Scientist: The target is Glutaredoxin 1 from Faunimonas pinastri: MANFRVYGFETCPFCKRALNMLLLDGATIDYVKLPTLEERTAWMDERGFVDGDRTFPKVYLVDKEQEVLIGGSDALELYLHTQRAIDEQIAA

The starting nanobody, numbered sequentially, is: QVKLEESGGGLVQAGGSLRLSCAASERVFRRRNIAWFRQAPGAEREFVAVISRDGRSTYYADSVKGRFTISRDNAKVTVYLQMNNLKREDTAVYFCAVTAIIRLETSPEDYFYWGQGTQVTVSS

In silico complex, binder last:
Amino acid sequence: MANFRVYGFETCPFCKRALNMLLLDGATIDYVKLPTLEERTAWMDERGFVDGDRTFPKVYLVDKEQEVLIGGSDALELYLHTQRAIDEQIAA
Amino acid sequence: QVKLEESGGGLVQAGGSLRLSCAASERVFRRRNIAWFRQAPGAEREFVAVISRDGRSTYYADSVKGRFTISRDNAKVTVYLQMNNLKREDTAVYFCAVTAIIRLETSPEDYFYWGQGTQVTVSS
Repeated sequence: MANFRVYGFETCPFCKRALNMLLLDGATIDYVKLPTLEERTAWMDERGFVDGDRTFPKVYLVDKEQEVLIGGSDALELYLHTQRAIDEQIAA
Repeated sequence: QVKLEESGGGLVQAGGSLRLSCAASERVFRRRNIAWFRQAPGAEREFVAVISRDGRSTYYADSVKGRFTISRDNAKVTVYLQMNNLKREDTAVYFCAVTAIIRLETSPEDYFYWGQGTQVTVSS
């Protein structure tokens, strides 16, 4: 039932930023916490993130059983801004 | 904009009852998990109870289980906390809080909008 899935951890400021942006957007969130460095490293390795992409949060759009990567908090901001612009054009 | 307003606090004798209300002005609000937290002077905010957005699931702190009941009326965009058999240790400022997270979270760090609080004082 969640619109978005966010992978992150409790002390991550950018994770909190992403959660707040989604709340203000009216979204519901499946927040998946990876509290230890070991868990985060394993998760990144499993998903194939490398170099500069080994950051949190990782924000996904969720449609039924599928995840589509949006990115981190900056990518999410751009995504939400773009969606608002499209929605305004359709409503006009 | 998300706005929360608590009411119903006051002074009550031990063994008494109070009902707190958390009202919102935002229709989207009724689609959110909503929790009550409390804070005694010099203490951290303590989880009290949470109710799911559809009202079907609730979860309570052990210290209030069996005495407190959380409920919601989505038509009025209001969440209630019925507090029975009040004890001196229930004295605190009570806050309602909202999250977009779909799970019933008990950590204050997972709640992003908070009311101003309402004082509950339980006397001997």

Colleague: All structures and binding effects here are computed, not measured.

Scientist: In CDR3, Asp110 forms a salt bridge with target Lys33 but sits near the like-charged Glu10. Briefly, what should Asp110→Trp do?

Colleague: It is expected to diminish binding. No reliable pose emerges, so the reason is unclear. The start remains the baseline.

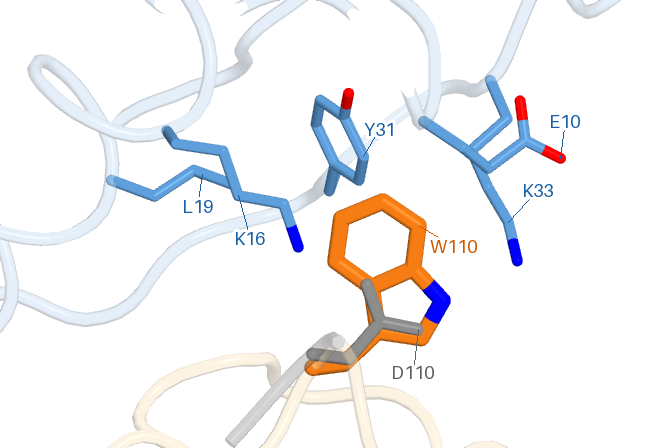
Asp110→Trp near target Glu10, Tyr31 and Lys33, with the old side chain gray, the new orange and target residues blue. Only one of the repeated predictions is pictured each time, with dashes for its possible hydrogen bonds; only those that persist from model to model count as bonds in the text.

Scientist: CDR3's Thr99 grazes target Leu23, while Tyr113 rests on Leu23 and Leu24. True or false: Thr99→Asp + Tyr113→Pro costs binding.

Colleague: True, a large loss is predicted. The pose is uncertain, and neither mutation can be singled out.

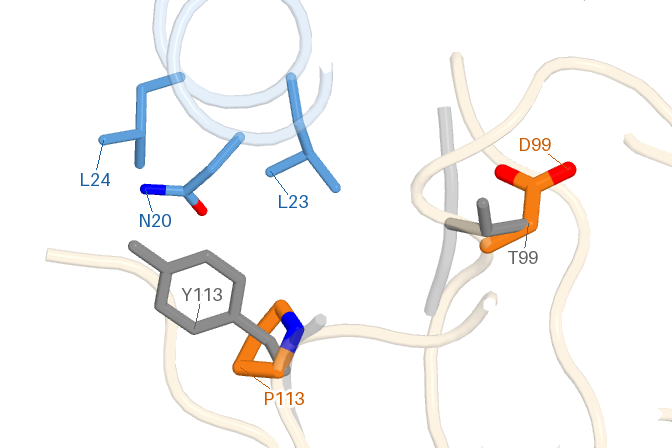
Thr99→Asp + Tyr113→Pro laid onto the earlier pose, near target Asn20, Leu23 and Leu24.

Scientist: Should I expect Thr99→Ile alone, beside target Leu23, to boost binding?

Colleague: No, expect a steep decline, without a dependable pose. Thr99's faint contact doesn't explain that; perhaps it supports the loop's shape.

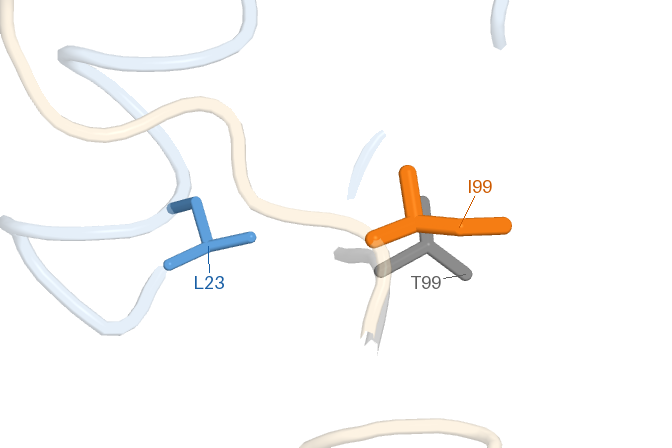
Thr99→Ile laid onto the earlier pose, beside target Leu23.

Scientist: CDR1's Arg32 hydrogen-bonds to the target backbone at Leu23 and Ala27 and touches Gly26. CDR3's Glu109 skims target Lys16. Is Arg32→Asn + Glu109→Ser worse than the baseline?

Colleague: No, it's predicted to be far better and becomes the baseline. Asn32 only brushes target Leu23, but Ser109 hydrogen-bonds to Glu10 and, through its backbone, Lys16. Binder Arg31 picks up target Gly26, and Tyr113 reaches Asn20. Removing a negative charge near Glu10 may help, though the mutations' contributions can't be separated.

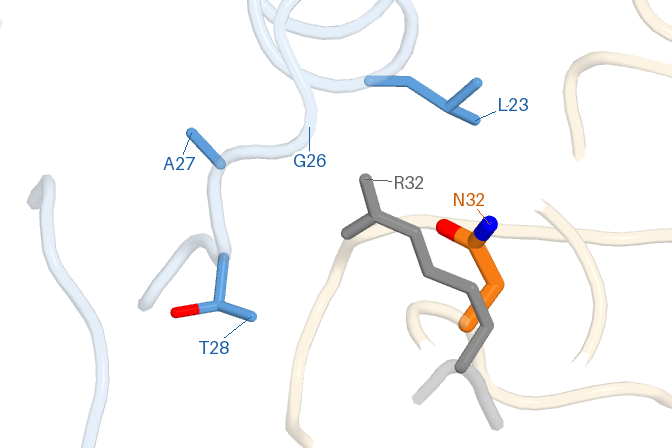
Arg32→Asn near target Leu23, Gly26, Ala27 and Thr28.

Scientist: Here Asp110 still pairs with target Lys33. What's the effect of Asp110→Trp now?

Colleague: Negative, as modelled. Trp110 spreads over target Glu10, Lys16, Leu19, Tyr31 and Lys33, but the salt bridge goes, and binder Arg103 sits near the like-charged Lys33. The added packing apparently doesn't compensate.

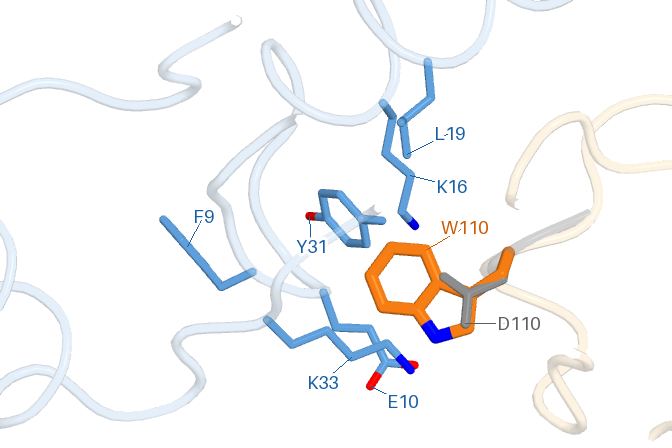
Asp110→Trp among target Glu10, Lys16, Leu19, Tyr31 and Lys33.

Scientist: CDR3's Ile101 leans on target Tyr31. What's the likely effect of Ile101→Tyr?

Colleague: A loss in binding is predicted, so the baseline stays. Tyr101 adds target Leu19 and Ile29, but binder Ala100 loses its packing against Leu23 and Ile29, and Arg31 leaves Gly26. The ring may displace its neighbours.

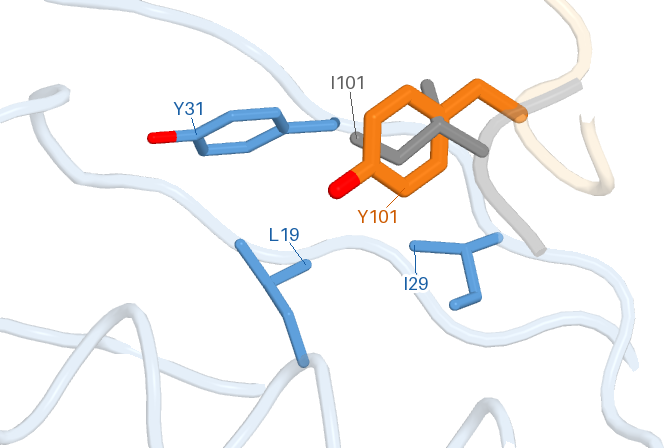
Ile101→Tyr with target Leu19, Ile29 and Tyr31.

Scientist: CDR3's Phe112 covers target Lys16, Leu19 and Leu23, and Asp110 bridges to Lys33. What is the expected effect of Asp110→Trp + Phe112→Pro?

Colleague: Binding is expected to diminish sharply, with no trustworthy pose. Trp110 is unfavorable alone, but this pair doesn't show what proline does by itself.

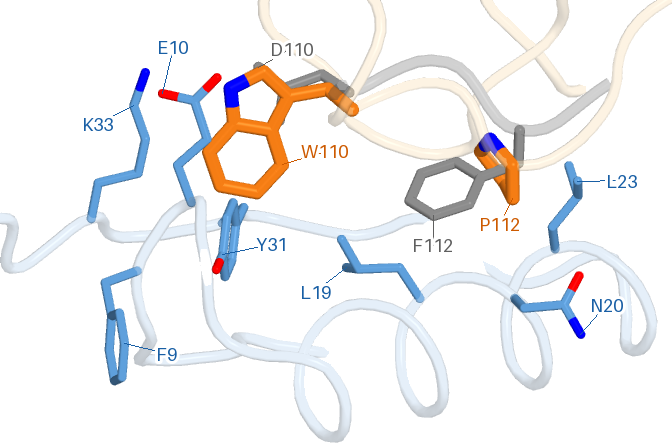
Asp110→Trp + Phe112→Pro near target Glu10, Leu19, Asn20, Leu23, Tyr31 and Lys33.

Scientist: CDR1's Arg31 lies against target Gly26. True or false: Arg31→Leu + Asp110→Trp, replacing the Lys33 partner too, costs binding.

Colleague: True, the computed loss is large. Two charged side chains go at once, but without a credible pose the cause stays open.

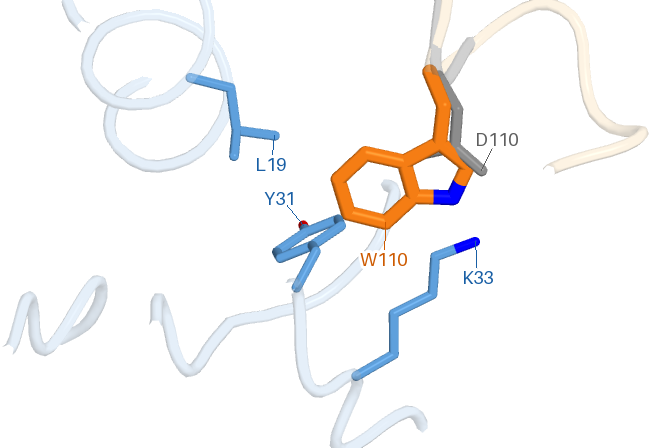
Asp110→Trp laid onto the earlier pose, near target Leu19, Tyr31 and Lys33.

Scientist: CDR3's Ser107 hydrogen-bonds to target Glu10. Tyr113 does so to Asn20 while covering Leu23 and Leu24. Should Ser107→Arg + Tyr113→Val boost binding?

Colleague: No, expect a major decline. Arg107 forms a salt bridge with target Glu10 but approaches the positive Lys33. Val113 keeps only Leu23, though binder Val2 reaches target Leu24. Repulsion and reduced helix coverage could both contribute.

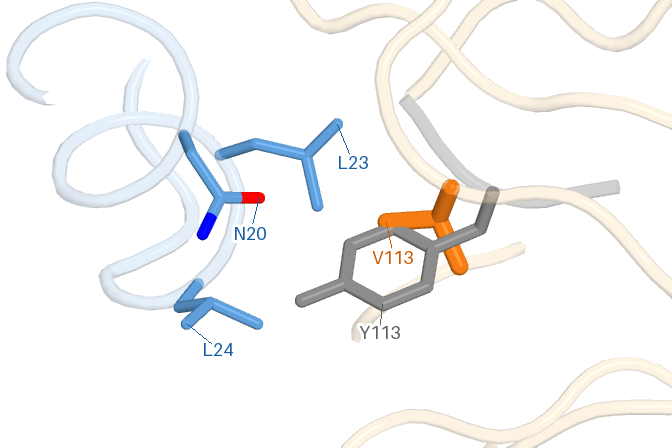
Tyr113→Val against target Asn20, Leu23 and Leu24.

Scientist: Is Tyr113→Arg, at that same helix contact, worse than the baseline?

Colleague: Yes, it's predicted to be worse. Arg113 retains the hydrogen bond to target Asn20 but loses the packing, suggesting that the ring's contact with the leucines matters.

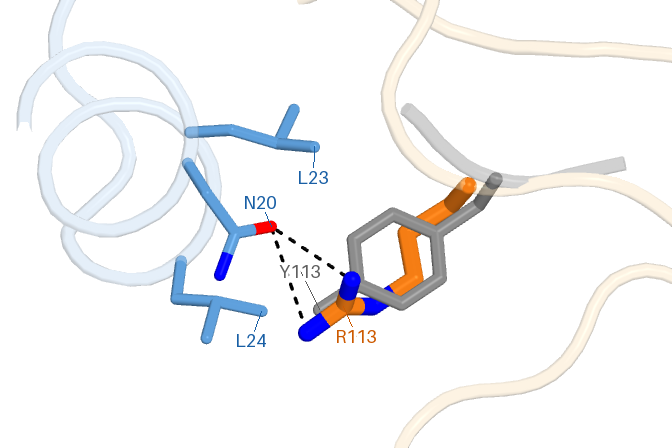
Tyr113→Arg beside target Asn20, Leu23 and Leu24.

Scientist: Back to Phe112, on target Lys16, Leu19 and Leu23. What does Phe112→Pro do alone?

Colleague: Positive, by prediction, so it joins the baseline. Pro112 sits against target Asn20 and Leu23. Binder Val98 gains Leu23 and Ile101 gains Leu19, although Arg31 loses Gly26. The compact, rigid residue may let the loop settle against the helix, a benefit not seen alongside Trp110.

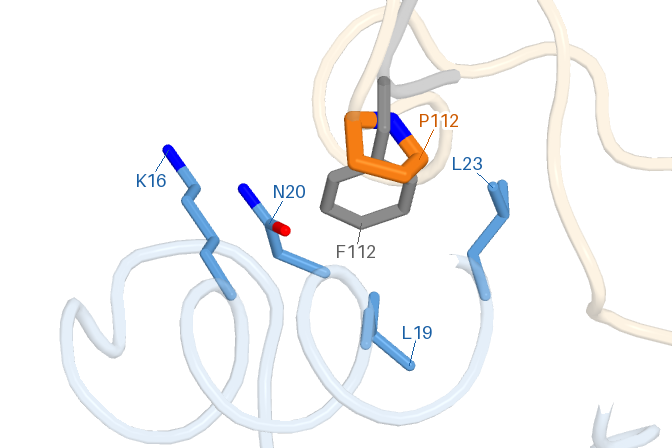
Phe112→Pro with target Lys16, Leu19, Asn20 and Leu23.

Scientist: Arg31 now only grazes target Asp25, Gly26 and Thr28. What's the likely effect of Arg31→Phe?

Colleague: Binding is predicted to weaken. Phe31 finds no lasting contact. Arginine's charge may suit the area around target Asp25, though the contacts say little.

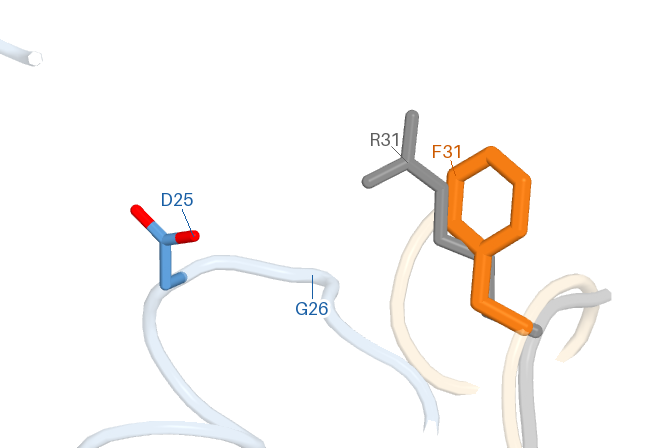
Arg31→Phe near target Asp25 and Gly26.

Scientist: CDR3's Val98 touches target Leu23. What do you expect from Val98→Ile?

Colleague: It is expected to diminish binding, leaving the baseline unchanged. Ile98 still meets Leu23, and binder Ile101 adds target Ile29, so the contacts don't explain the loss.

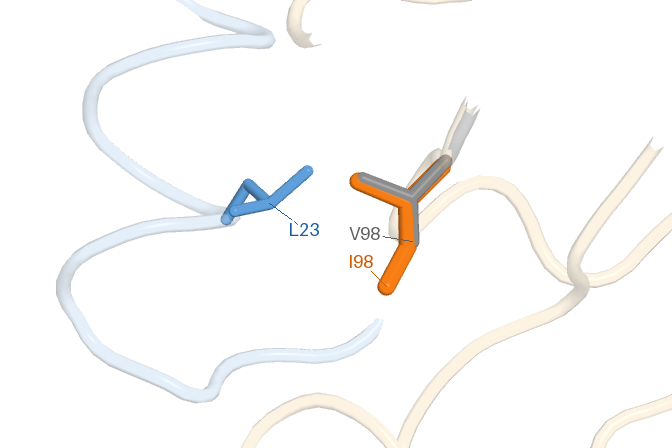
Val98→Ile beside target Leu23.

Scientist: Thr99 still just skims target Leu23. True or false: Thr99→Asp alone costs binding.

Colleague: True, a heavy loss is predicted. Asp99 hardly engages either. Binder Val98 loses target Leu23, while Asn32 gains it and Arg53 hydrogen-bonds to Thr28. Since isoleucine also fares badly, threonine may have a structural role.

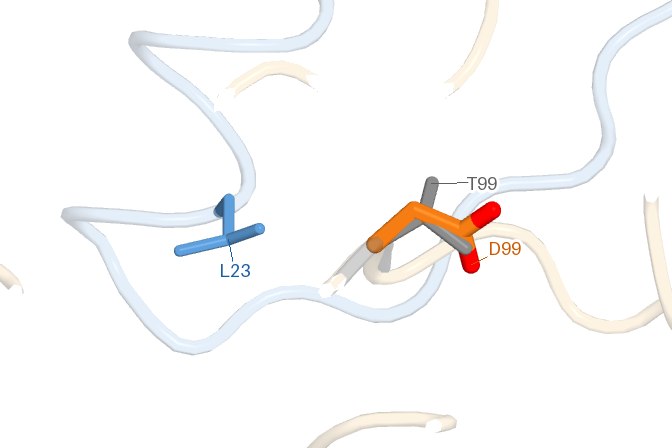
Thr99→Asp beside target Leu23.

Scientist: Ile101 contacts target Leu19 and Tyr31. Ile102 contacts Ala2 and Ile29, pairing backbone to backbone with the latter. Should Ile101→Leu + Ile102→Thr boost binding?

Colleague: No, expect a large decline and no convincing pose. Leucine lacks isoleucine's strand-favoring branching and threonine is more polar, so either might disturb the pairing.

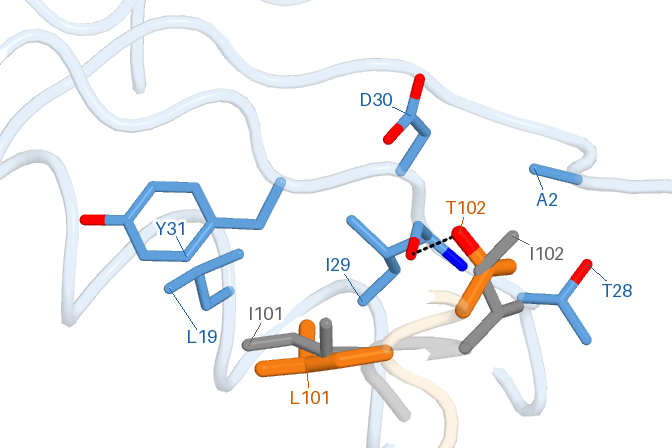
Ile101→Leu + Ile102→Thr near target Ala2, Leu19, Ile29 and Tyr31.

Scientist: Asp110 retains its salt bridge to target Lys33. Is Asp110→Tyr worse than the baseline?

Colleague: No, it's predicted to be better and is kept. Tyr110 lies against target Glu10, Tyr31 and Lys33, and binder Ile101 gains Ile29. A smaller ring with a polar tip may suit this charged patch better than tryptophan, though tryptophan's rounds used earlier baselines.

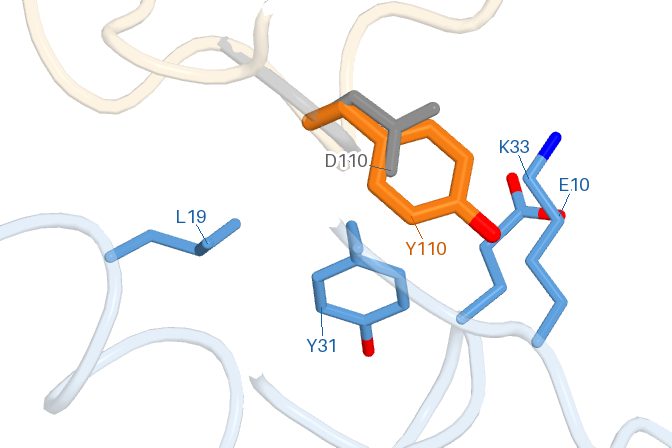
Asp110→Tyr with target Glu10, Leu19, Tyr31 and Lys33.

Scientist: Which design is best overall?

Colleague: The one carrying Arg32→Asn + Glu109→Ser + Phe112→Pro + Asp110→Tyr. It has a confidently modelled interface and is predicted to bind far better than the start: QVKLEESGGGLVQAGGSLRLSCAASERVFRRNNIAWFRQAPGAEREFVAVISRDGRSTYYADSVKGRFTISRDNAKVTVYLQMNNLKREDTAVYFCAVTAIIRLETSPSYYPYWGQGTQVTVSS

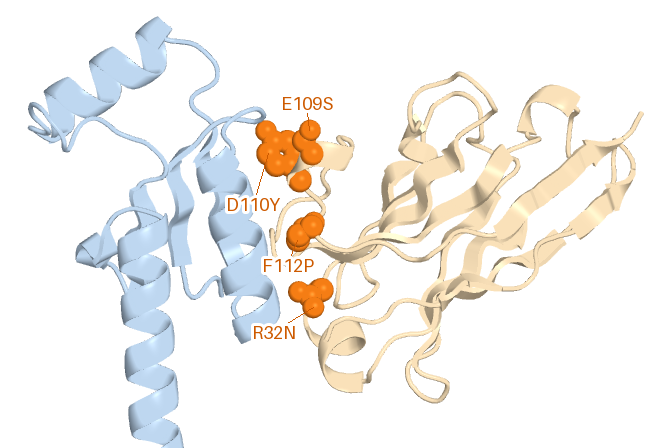
The final complex, target pale blue and binder pale orange, with side chains that differ from the start as orange spheres.

Scientist: What does this target want from a binder?

Colleague: The predictions favor a CDR3 lying along the target's strand and neighbouring helix. Binder Ala100 and Ile102 pair their backbones with target Ile29, while Ile101 supplies branched hydrophobic packing against Leu19, Ile29 and Tyr31. On the helix, Val98 and compact Pro112 meet target Leu23, and Tyr113 combines a hydrogen bond to Asn20 with a ring over Leu23 and Leu24.

Around the charged patch, binder Arg103 pairs with target Asp30 and Glu105 with Lys33. Small hydroxyl side chains at 107 and 109 reach Glu10, and tyrosine suits 110. CDR1 favors Arg31, with Asn32 supported only together with Ser109.

The predictions argue against tryptophan at binder position 110, extra bulk at 98 or 101, and replacing Thr99 or Tyr113. Extra contacts alone don't guarantee a predicted gain, and a residue that hardly meets the target can still matter.